# Designing a nanobody against a Stage 0 sporulation protein A homolog

How can a binder cover greasy side chains that sit among charged ones? The site considered here, on a Stage 0 sporulation protein A homolog from Lachnospiraceae, mixes methionines and leucines with acidic residues and an arginine across helices and loops. Burying nonpolar surface is generally favorable, but burying a charge without a partner is costly.

All structures and binding effects described here come from computation rather than experiment.

Target sequence (possibly a single domain): MLRIGICDDIREEVEKQEKQVRQITYQIGIRADIRKCYSGMDLLMEIELSGQFDIILLDIELGGMNGIETARQIRESDVNCNIIFITSFEQYSKEAISVHPFAFVDKPITYAQMEKLISDVYEKLQIDDKFAFKSNKTYYNISLNKIMYFISEKTITNVYFIDKICTFYGKMNDVEINLRKKQVDFWRIHHSFWLIRGI

Starting nanobody (VHH): QVQLVESGGGLVQAGGSLRLSCTASGRTSSVSGMAWFRQAPGKEREFLATVLFVKGTIYYMDSVKGRFTISRDKGKNTVYLQMDSLKPEDTAVYYCTAATYGENSRLYWGQGTQVTVSS

The predicted pose of the binder on its target:
């Protein structure tokens, strides 16, 4: 589930961007939760009520708290969300760097530009969705997308990939707790501590 | 509609303190937060502090953090800005805002109250 906030004080712009994002995420096959916000305070309230976003599409010239100040407040508690500024004014690009945005884009944003940005952020997020383990003195940090299932025999866990098996020292309960923090579809389906990726 | 009235502005010596208040009236049931802004002569309006009403979360601009305190009178639609260690640079018109949330989200602005800090 990709959580996306759209924040602009111009309602027609919010609706346009929402339609673009819905079409893009549908065509790529990504489930998305899209939240529409119309001021910096509105965006901060939405984060408080519904949690942090993976992507924020943010205008700078908002009524009241501007988009850079809004992003600064978000960064006080979230260094990881991908902020994309979409604005009519290039003069803010230097100031915007201080909040470490993913991108800075001039209005109007085209469908092709939006598609590339959403795809690039999604690819970045999949790289961060990894499972770390040590096997035979080698450290691994493997994408969860390449792991088929885990099988545990007491204190030893086998990781099954499409093309190989790796073994590490660990309990299935600890693996399950770690995977649940990442909100991925893995299940324990047998008393012998098997996990099967739910697809 | 939401109406906002600021009060408590005036003249104060550098290093002094001042307390602003802002009361919201009208259709206030959808107000989810209130904030303070200021505008000095020849400058753009700038954000100072906000309080969000659901969890009481408070945000400050870095330049006023530690000197200014925003607070809310529970049970009334009134917010305060306690300003301590005032500097001549704090001289401005101070504005209160109220934000409504949801599909009809918008910002309402007060008329402003003058704060003058003499050196």
């Amino acid at each position: 589930m990709l959580r996306i906030g759209i924040c602009d004080d111009i309602r027609e712009e919010v609706e346009k961007q929402e339609k673009q994002v819905r079409q893009i995420t549908y065509q790529i096959g990504i489930r998305a939760d899209i939240r529409k916000c119309y001021s910096g305070m509105d965006l901060l309230m939405e984060i408080e009520l519904s949690g942090q976003f993976d992507i924020i599409l943010l205008d700078i010239e908002l009524g009241g708290m501007n988009g850079i100040e809004t992003a600064r407040q978000i960064r006080e508690s979230d260094v990881n969300c991908n902020i994309i500024f979409i604005t009519s004014f290039e003069q803010y690009s230097k100031e915007a760097i201080s909040v470490h945005p993913f991108a800075f884009v001039d209005k109007p944003i085209t469908y092709a530009q939006m598609e590339k940005l959403i795809s690039d952020v999604y690819e970045k997020l999949q790289i961060d969705d990894k499972f770390a383990f040590k096997s035979n003195k080698t450290y691994y940090n493997i994408s969860l997308n390449k792991i088929m299932y885990f099988i545990s025999e007491k204190t030893i866990t086998n990781v099954y990939f499409i093309d190989k098996i790796c073994t590490f020292y660990g309990k299935m309960n600890d693996v399950e707790i770690n995977l649940r923090k990442k909100q991925v579809d893995f299940w324990r389906i047998h008393h012998s501590f098997w996990l099967i990726r739910g697809i | 509609q939401v109406q906002l009235v600021e009060s408590g502005g005036g003249l104060v010596q550098a290093g002094g303190s001042l307390r602003l208040s802002c009361t919201a009236s009208g259709r206030t049931s959808s107000v989810s937060g209130m904030a303070w802004f200021r505008q000095a002569p020849g400058k753009e309006r700038e954000f100072l502090a906000t309080v969000l009403f659901v969890k009481g979360t408070i945000y400050y601009m870095d330049s006023v953090k530690g000197r200014f305190t925003i607070s809310r009178d529970k049970g009334k639609n009134t917010v305060y800005l306690q300003m301590d260690s005032l500097k001549p640079e704090d001289t401005a018109v101070y504005y209160c805002t109220a934000a409504t949330y949801g599909e009809n989200s918008r910002l309402y602005w007060g008329q402003g109250t003058q704060v003058t800090v003499s050196s």

Residues are numbered sequentially along each chain, not by an antibody scheme. Every swap is in the binder, and each mutant is made from and compared with the reference, the best design so far. The first reference is the starting nanobody, which has no reliably modelled position on the target.

## 1. Gly33Ile

Gly33Ile, in CDR1, is predicted to weaken binding. It replaces the most flexible residue with a bulky, β-branched one, which may restrict the loop. Neither version docks convincingly, so contacts cannot explain the result. The starting design remains the reference.

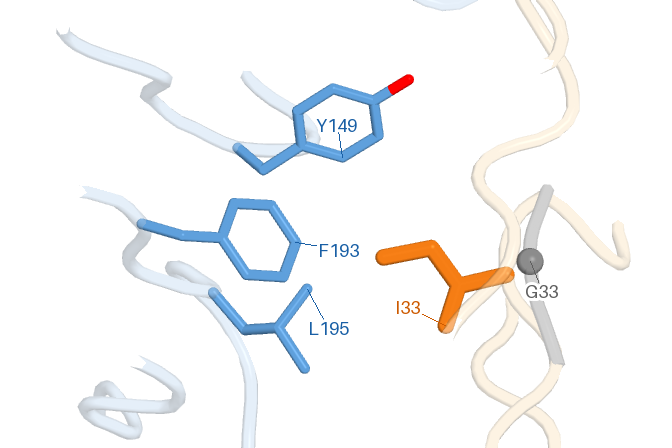
Gly33Ile near target Tyr149, Phe193 and Leu195, with the old binder laid onto the new pose and the old side chain in gray, the new one in orange and target residues in blue. Only one of the repeated predictions is pictured each time, with dashes for its possible hydrogen bonds; the discussion ignores those that don't recur across predictions.

## 2. Leu52Val

With Leu52Val in CDR2, predicted affinity is lower. Valine keeps the position hydrophobic but shortens its reach. The binder's placement is uncertain both before and after, so the loss cannot be traced to a particular contact. Leu52 stays.

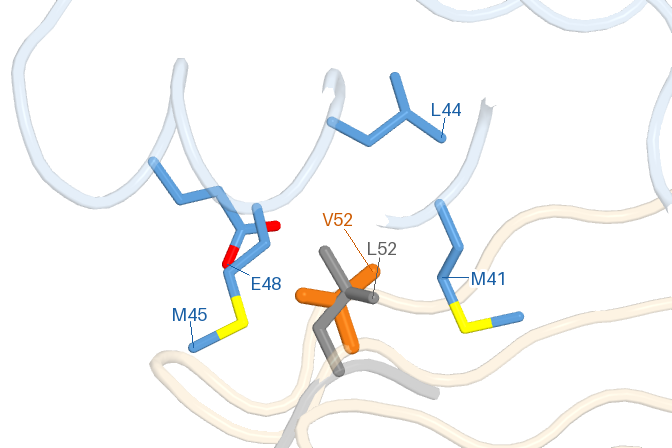
Leu52Val with target Met41, Leu44, Met45 and Glu48.

## 3. Thr97Ser

Thr97Ser, at the base of CDR3, is predicted to improve binding greatly. The swap removes a methyl group and keeps the hydroxyl. The binder now settles into a credible pose, in which Ser97 just grazes the target's Met41.

So light a touch hardly accounts for the gain. Threonine's methyl may instead hinder the loop shape or close approach that this pose needs. This mutant becomes the reference.

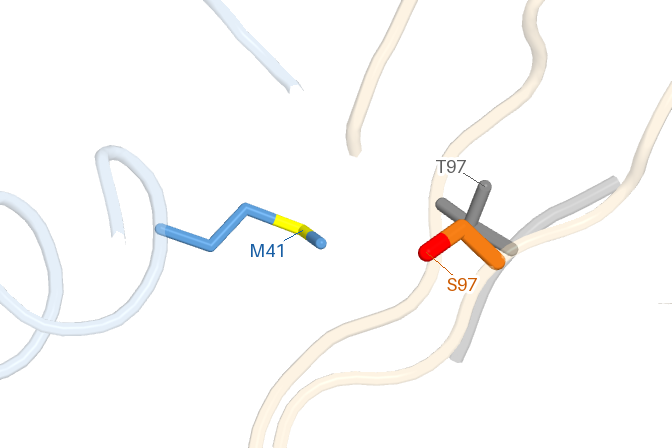
Thr97Ser with target Met41.

## 4. Val54Asn

Predicted binding is improved by Val54Asn in CDR2. Val54 rests against the target's Met45 and Leu49, while Asn54 keeps only Met45. The binder also loses a hydrogen bond from Lys55 to the backbone of target Glu48, and the salt bridge between its Lys65 and target Glu76.

These losses do not explain an improvement. A polar amide may simply suit a spot near the acidic Glu48 better than valine does. Asn54 joins Ser97 in the reference.

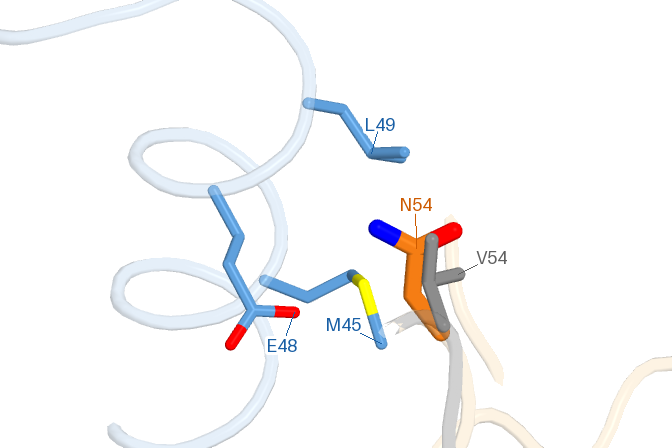
Val54Asn with target Met45, Glu48 and Leu49.

## 5. Ser105Asp

The CDR3 mutant Ser105Asp is expected to be a much weaker binder. Ser105 lies against the target's Tyr38, hydrogen-bonds to Asp42, and uses its backbone to hydrogen-bond to Arg11. With aspartate, no dependable pose remains.

The larger side chain may crowd this spot, and its negative charge beside target Asp42 could add to the cost. The swap is dropped.

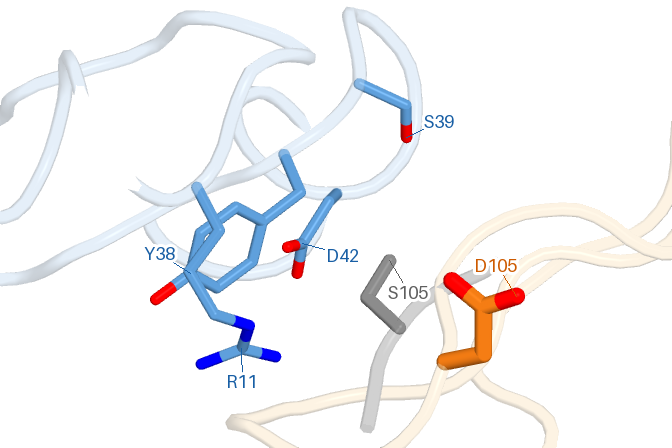
Ser105Asp with target Arg11, Tyr38, Ser39 and Asp42.

## 6. Ser97Gly

Ser97Gly reduces predicted binding. The faint contact with target Met41 disappears, and the binder's framework residue Phe37 no longer packs against target Met65.

Serine outperforms both the larger threonine and the smaller glycine. It may be compact enough to fit while still steadying the base of CDR3. Ser97 is retained.

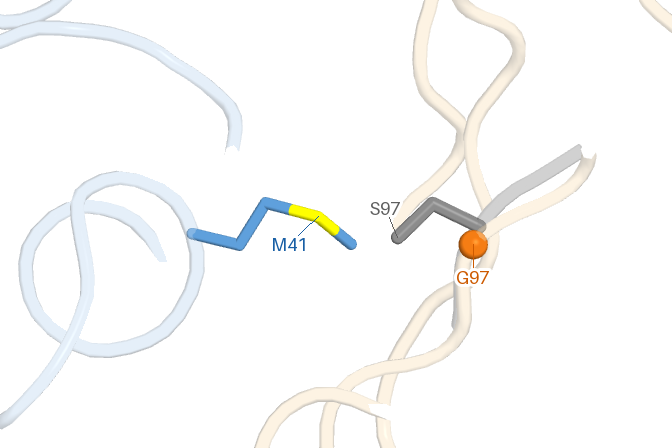
Ser97Gly with target Met41.

## 7. Ser32Tyr

In CDR1, Ser32Tyr is predicted to impair binding. Ser32 touches only the target's Met45. Tyrosine spreads across Met41, Asp42 and Met45, and hydrogen-bonds to Asp42, including its backbone.

Meanwhile, the binder's Tyr101 loses its packing on target Met45 and Glu46 and its hydrogen bond to Glu46. The new ring seems to gain its contacts at the expense of CDR3. The reference keeps Ser32.

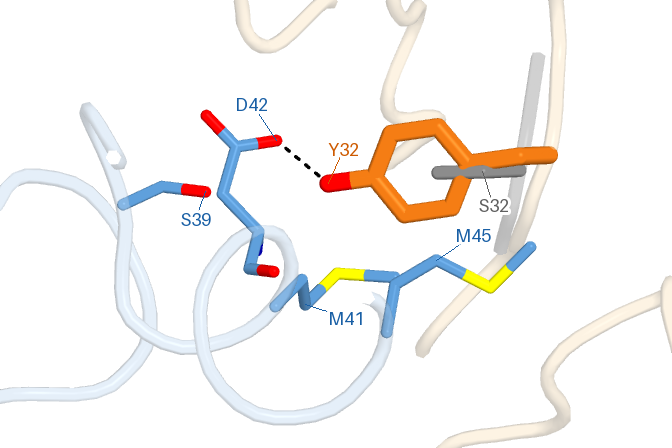
Ser32Tyr with target Ser39, Met41, Asp42 and Met45.

## 8. Glu103Leu

Predicted affinity is far lower for Glu103Leu in CDR3. Both residues hydrogen-bond through their backbone to the target's Arg11, so the contacts leave the drop unexplained.

Glutamate may offer a longer-range attraction to that arginine, or be more comfortable in water than a hydrocarbon side chain. Leucine is not carried forward.

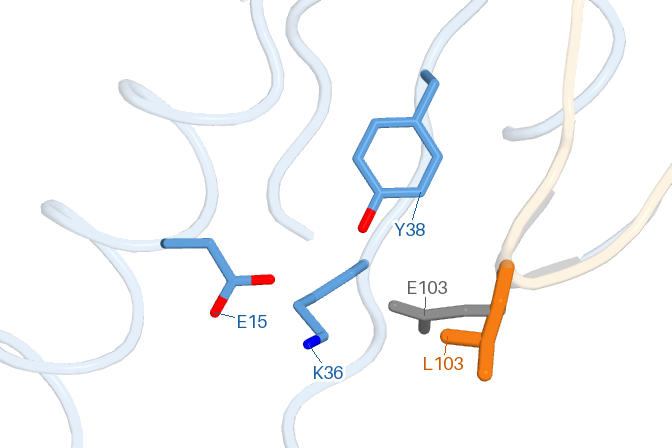
Glu103Leu with target Glu15, Lys36 and Tyr38.

## 9. Ser105Asn

Ser105Asn is predicted to weaken binding sharply. The binder loses its well-defined placement, which includes the contacts of Ser105 with target Arg11, Tyr38 and Asp42.

Asparagine is about the size of aspartate but neutral, so charge repulsion cannot account for both results. Limited room is the more likely shared cause. The reference stands.

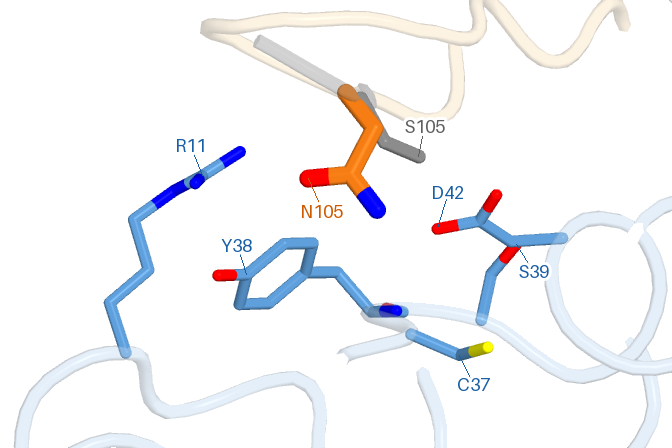
Ser105Asn, laid onto the earlier design's pose, with target Arg11, Cys37, Tyr38, Ser39 and Asp42.

## 10. Ser32Asn

For Ser32Asn, predicted binding is reduced. Asparagine packs against target Met45 just as serine does. Elsewhere, the backbone of binder Lys55 gains a hydrogen bond to target Glu48, and binder Lys65 regains its salt bridge with target Glu76.

These gains do not explain the decline. Since tyrosine also does worse, position 32 may favor a small side chain. Serine stays.

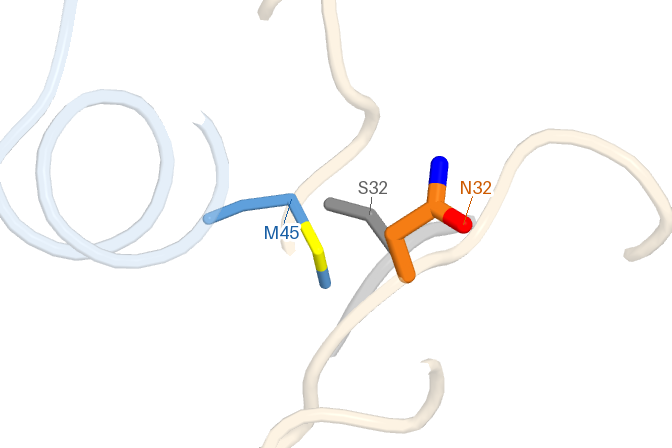
Ser32Asn with target Met45.

## 11. Glu103Tyr

Glu103Tyr is expected to make a weaker binder. The backbone hydrogen bond to target Arg11 survives, and the salt bridge from binder Lys65 to target Glu76 appears, so again the contacts offer no reason.

Both replacements at 103 remove a negative charge, which suggests that the charge matters. Tyrosine may cost less than leucine because it retains some polarity. Glu103 is kept.

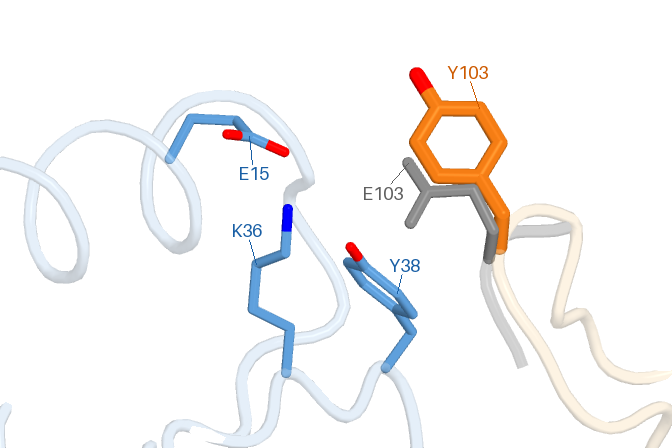
Glu103Tyr with target Glu15, Lys36 and Tyr38.

## 12. Leu52Tyr

Leu52Tyr lowers predicted affinity by a large margin. In the reference, Leu52 nestles against Leu44, Met45 and Glu48 on a target helix. The tyrosine mutant cannot be placed with confidence.

A long, rigid ring probably does not fit there. Together with the valine result, obtained before the binder had a settled pose, this suggests that leucine's size and shape suit the position. The swap is discarded.

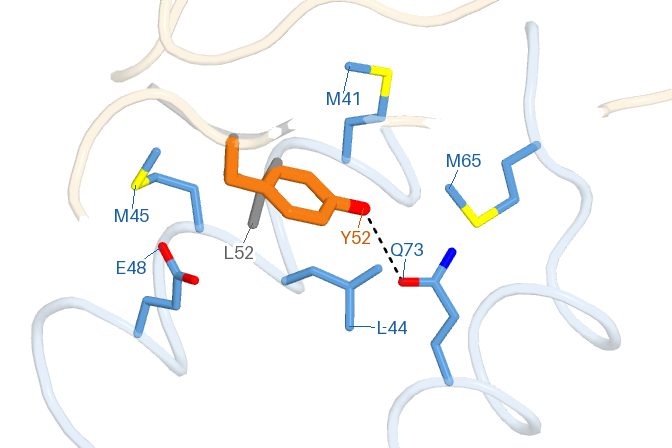
Leu52Tyr with target Met41, Leu44, Met45, Glu48, Met65 and Gln73.

## 13. Leu107Pro

Predicted binding is strongly reduced by Leu107Pro in CDR3. Leu107 lies against the target's loop residues Ser39 and Gly63, whose small size lets a side chain approach closely. With proline, the docking becomes unreliable.

Proline has less reach, lacks a backbone NH and constrains the chain, so it may disturb both the packing and the loop's shape. Leu107 remains.

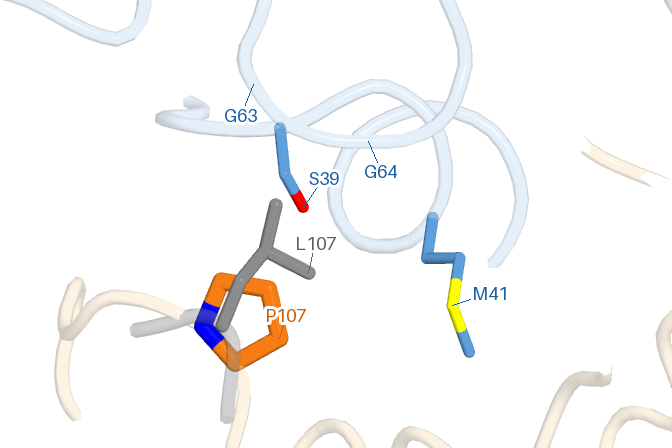
Leu107Pro with target Ser39, Met41, Gly63 and Gly64.

## 14. Ser105Gln

With Ser105Gln, the nanobody is expected to be a far weaker binder. No trustworthy pose replaces the one in which Ser105 meets target Arg11, Tyr38 and Asp42.

Glutamine's extra length and flexibility offer no rescue. Every replacement tried here is polar and larger than serine, which points to a tight space where a small hydroxyl fits. The reference is unchanged.

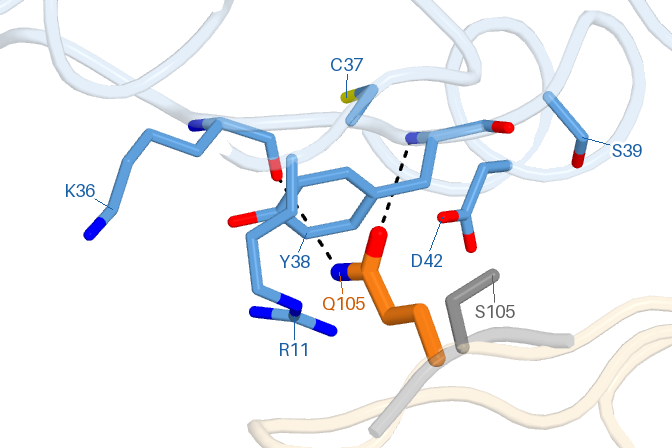
Ser105Gln with target Arg11, Lys36, Cys37, Tyr38, Ser39 and Asp42.

## 15. Ala99Met

Ala99Met, in CDR3, is predicted to strengthen binding substantially. Alanine touches only the target's Met41, whereas methionine packs against both Met41 and Asp42. The backbone of binder Lys55 gains a hydrogen bond to target Glu48, while binder Ser32 loses contact with target Met45.

A flexible, unbranched side chain plausibly fills space that alanine leaves empty, covering more of the surface around Met41. This mutant becomes the reference.

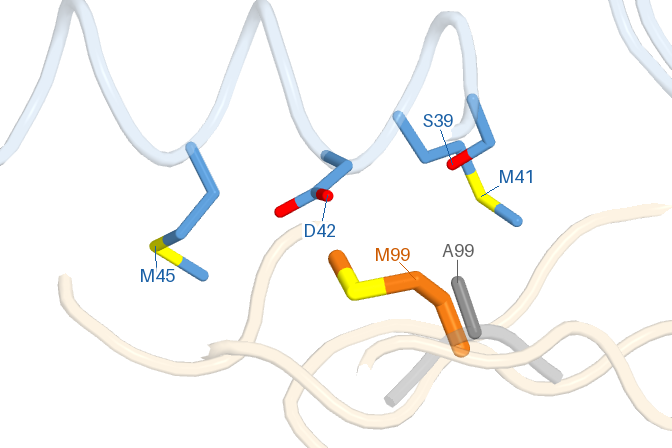
Ala99Met with target Ser39, Met41, Asp42 and Met45.

## The resulting design

The best design overall is Val54Asn + Thr97Ser + Ala99Met. Its predicted binding is greatly improved over the start, and its interface is modelled with confidence.

Final sequence: QVQLVESGGGLVQAGGSLRLSCTASGRTSSVSGMAWFRQAPGKEREFLATVLFNKGTIYYMDSVKGRFTISRDKGKNTVYLQMDSLKPEDTAVYYCSAMTYGENSRLYWGQGTQVTVSS

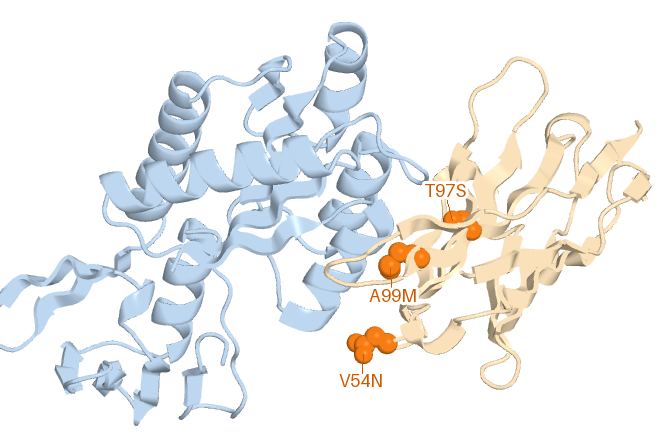
The whole final complex, with the target in pale blue, the binder in pale orange and the side chains that differ from the start as orange spheres.

## What this target wants from a binder

The predictions favor well-fitted nonpolar cover for the target's Met41, Leu44 and Met45. Binder Met99 and Ala35 meet Met41, and Leu52 meets Leu44 and Met45. Binder Tyr101 lies across Met45 and Leu49 while hydrogen-bonding to Glu46.

Around this core, the predictions favor polar partners. Binder Ser105 bonds to target Asp42, and the backbones of Glu103 and Ser105 bond to target Arg11. Binder Asn54, Thr57 and the backbone of Lys55 bond to target Glu48, and in the final model Asn54 also packs on target Met45 and Leu49.

Binder Leu107 and the framework aromatics Phe37, Phe47 and Trp109 cover the target loop from Gly63 to Met65. Binder Tyr59 and Tyr60 engage target Gln73, and Lys65 pairs with target Glu76, although binder Asp62 brings a like charge close to it. Of these positions, only 107 is tested by a swap.

Among the residues tried, the predictions favor serine at 32, 97 and 105, leucine at 52 and 107, asparagine at 54, methionine at 99 and glutamate at 103. They disfavor larger side chains at 32 and 105, a ring at 52, uncharged replacements at 103, proline at 107 and, on weaker structural evidence, isoleucine at 33. Extra contacts alone are a poor guide: added bulk is predicted to help at 99, where there appears to be room, but to hurt at 32, where tyrosine seems to displace a neighbor.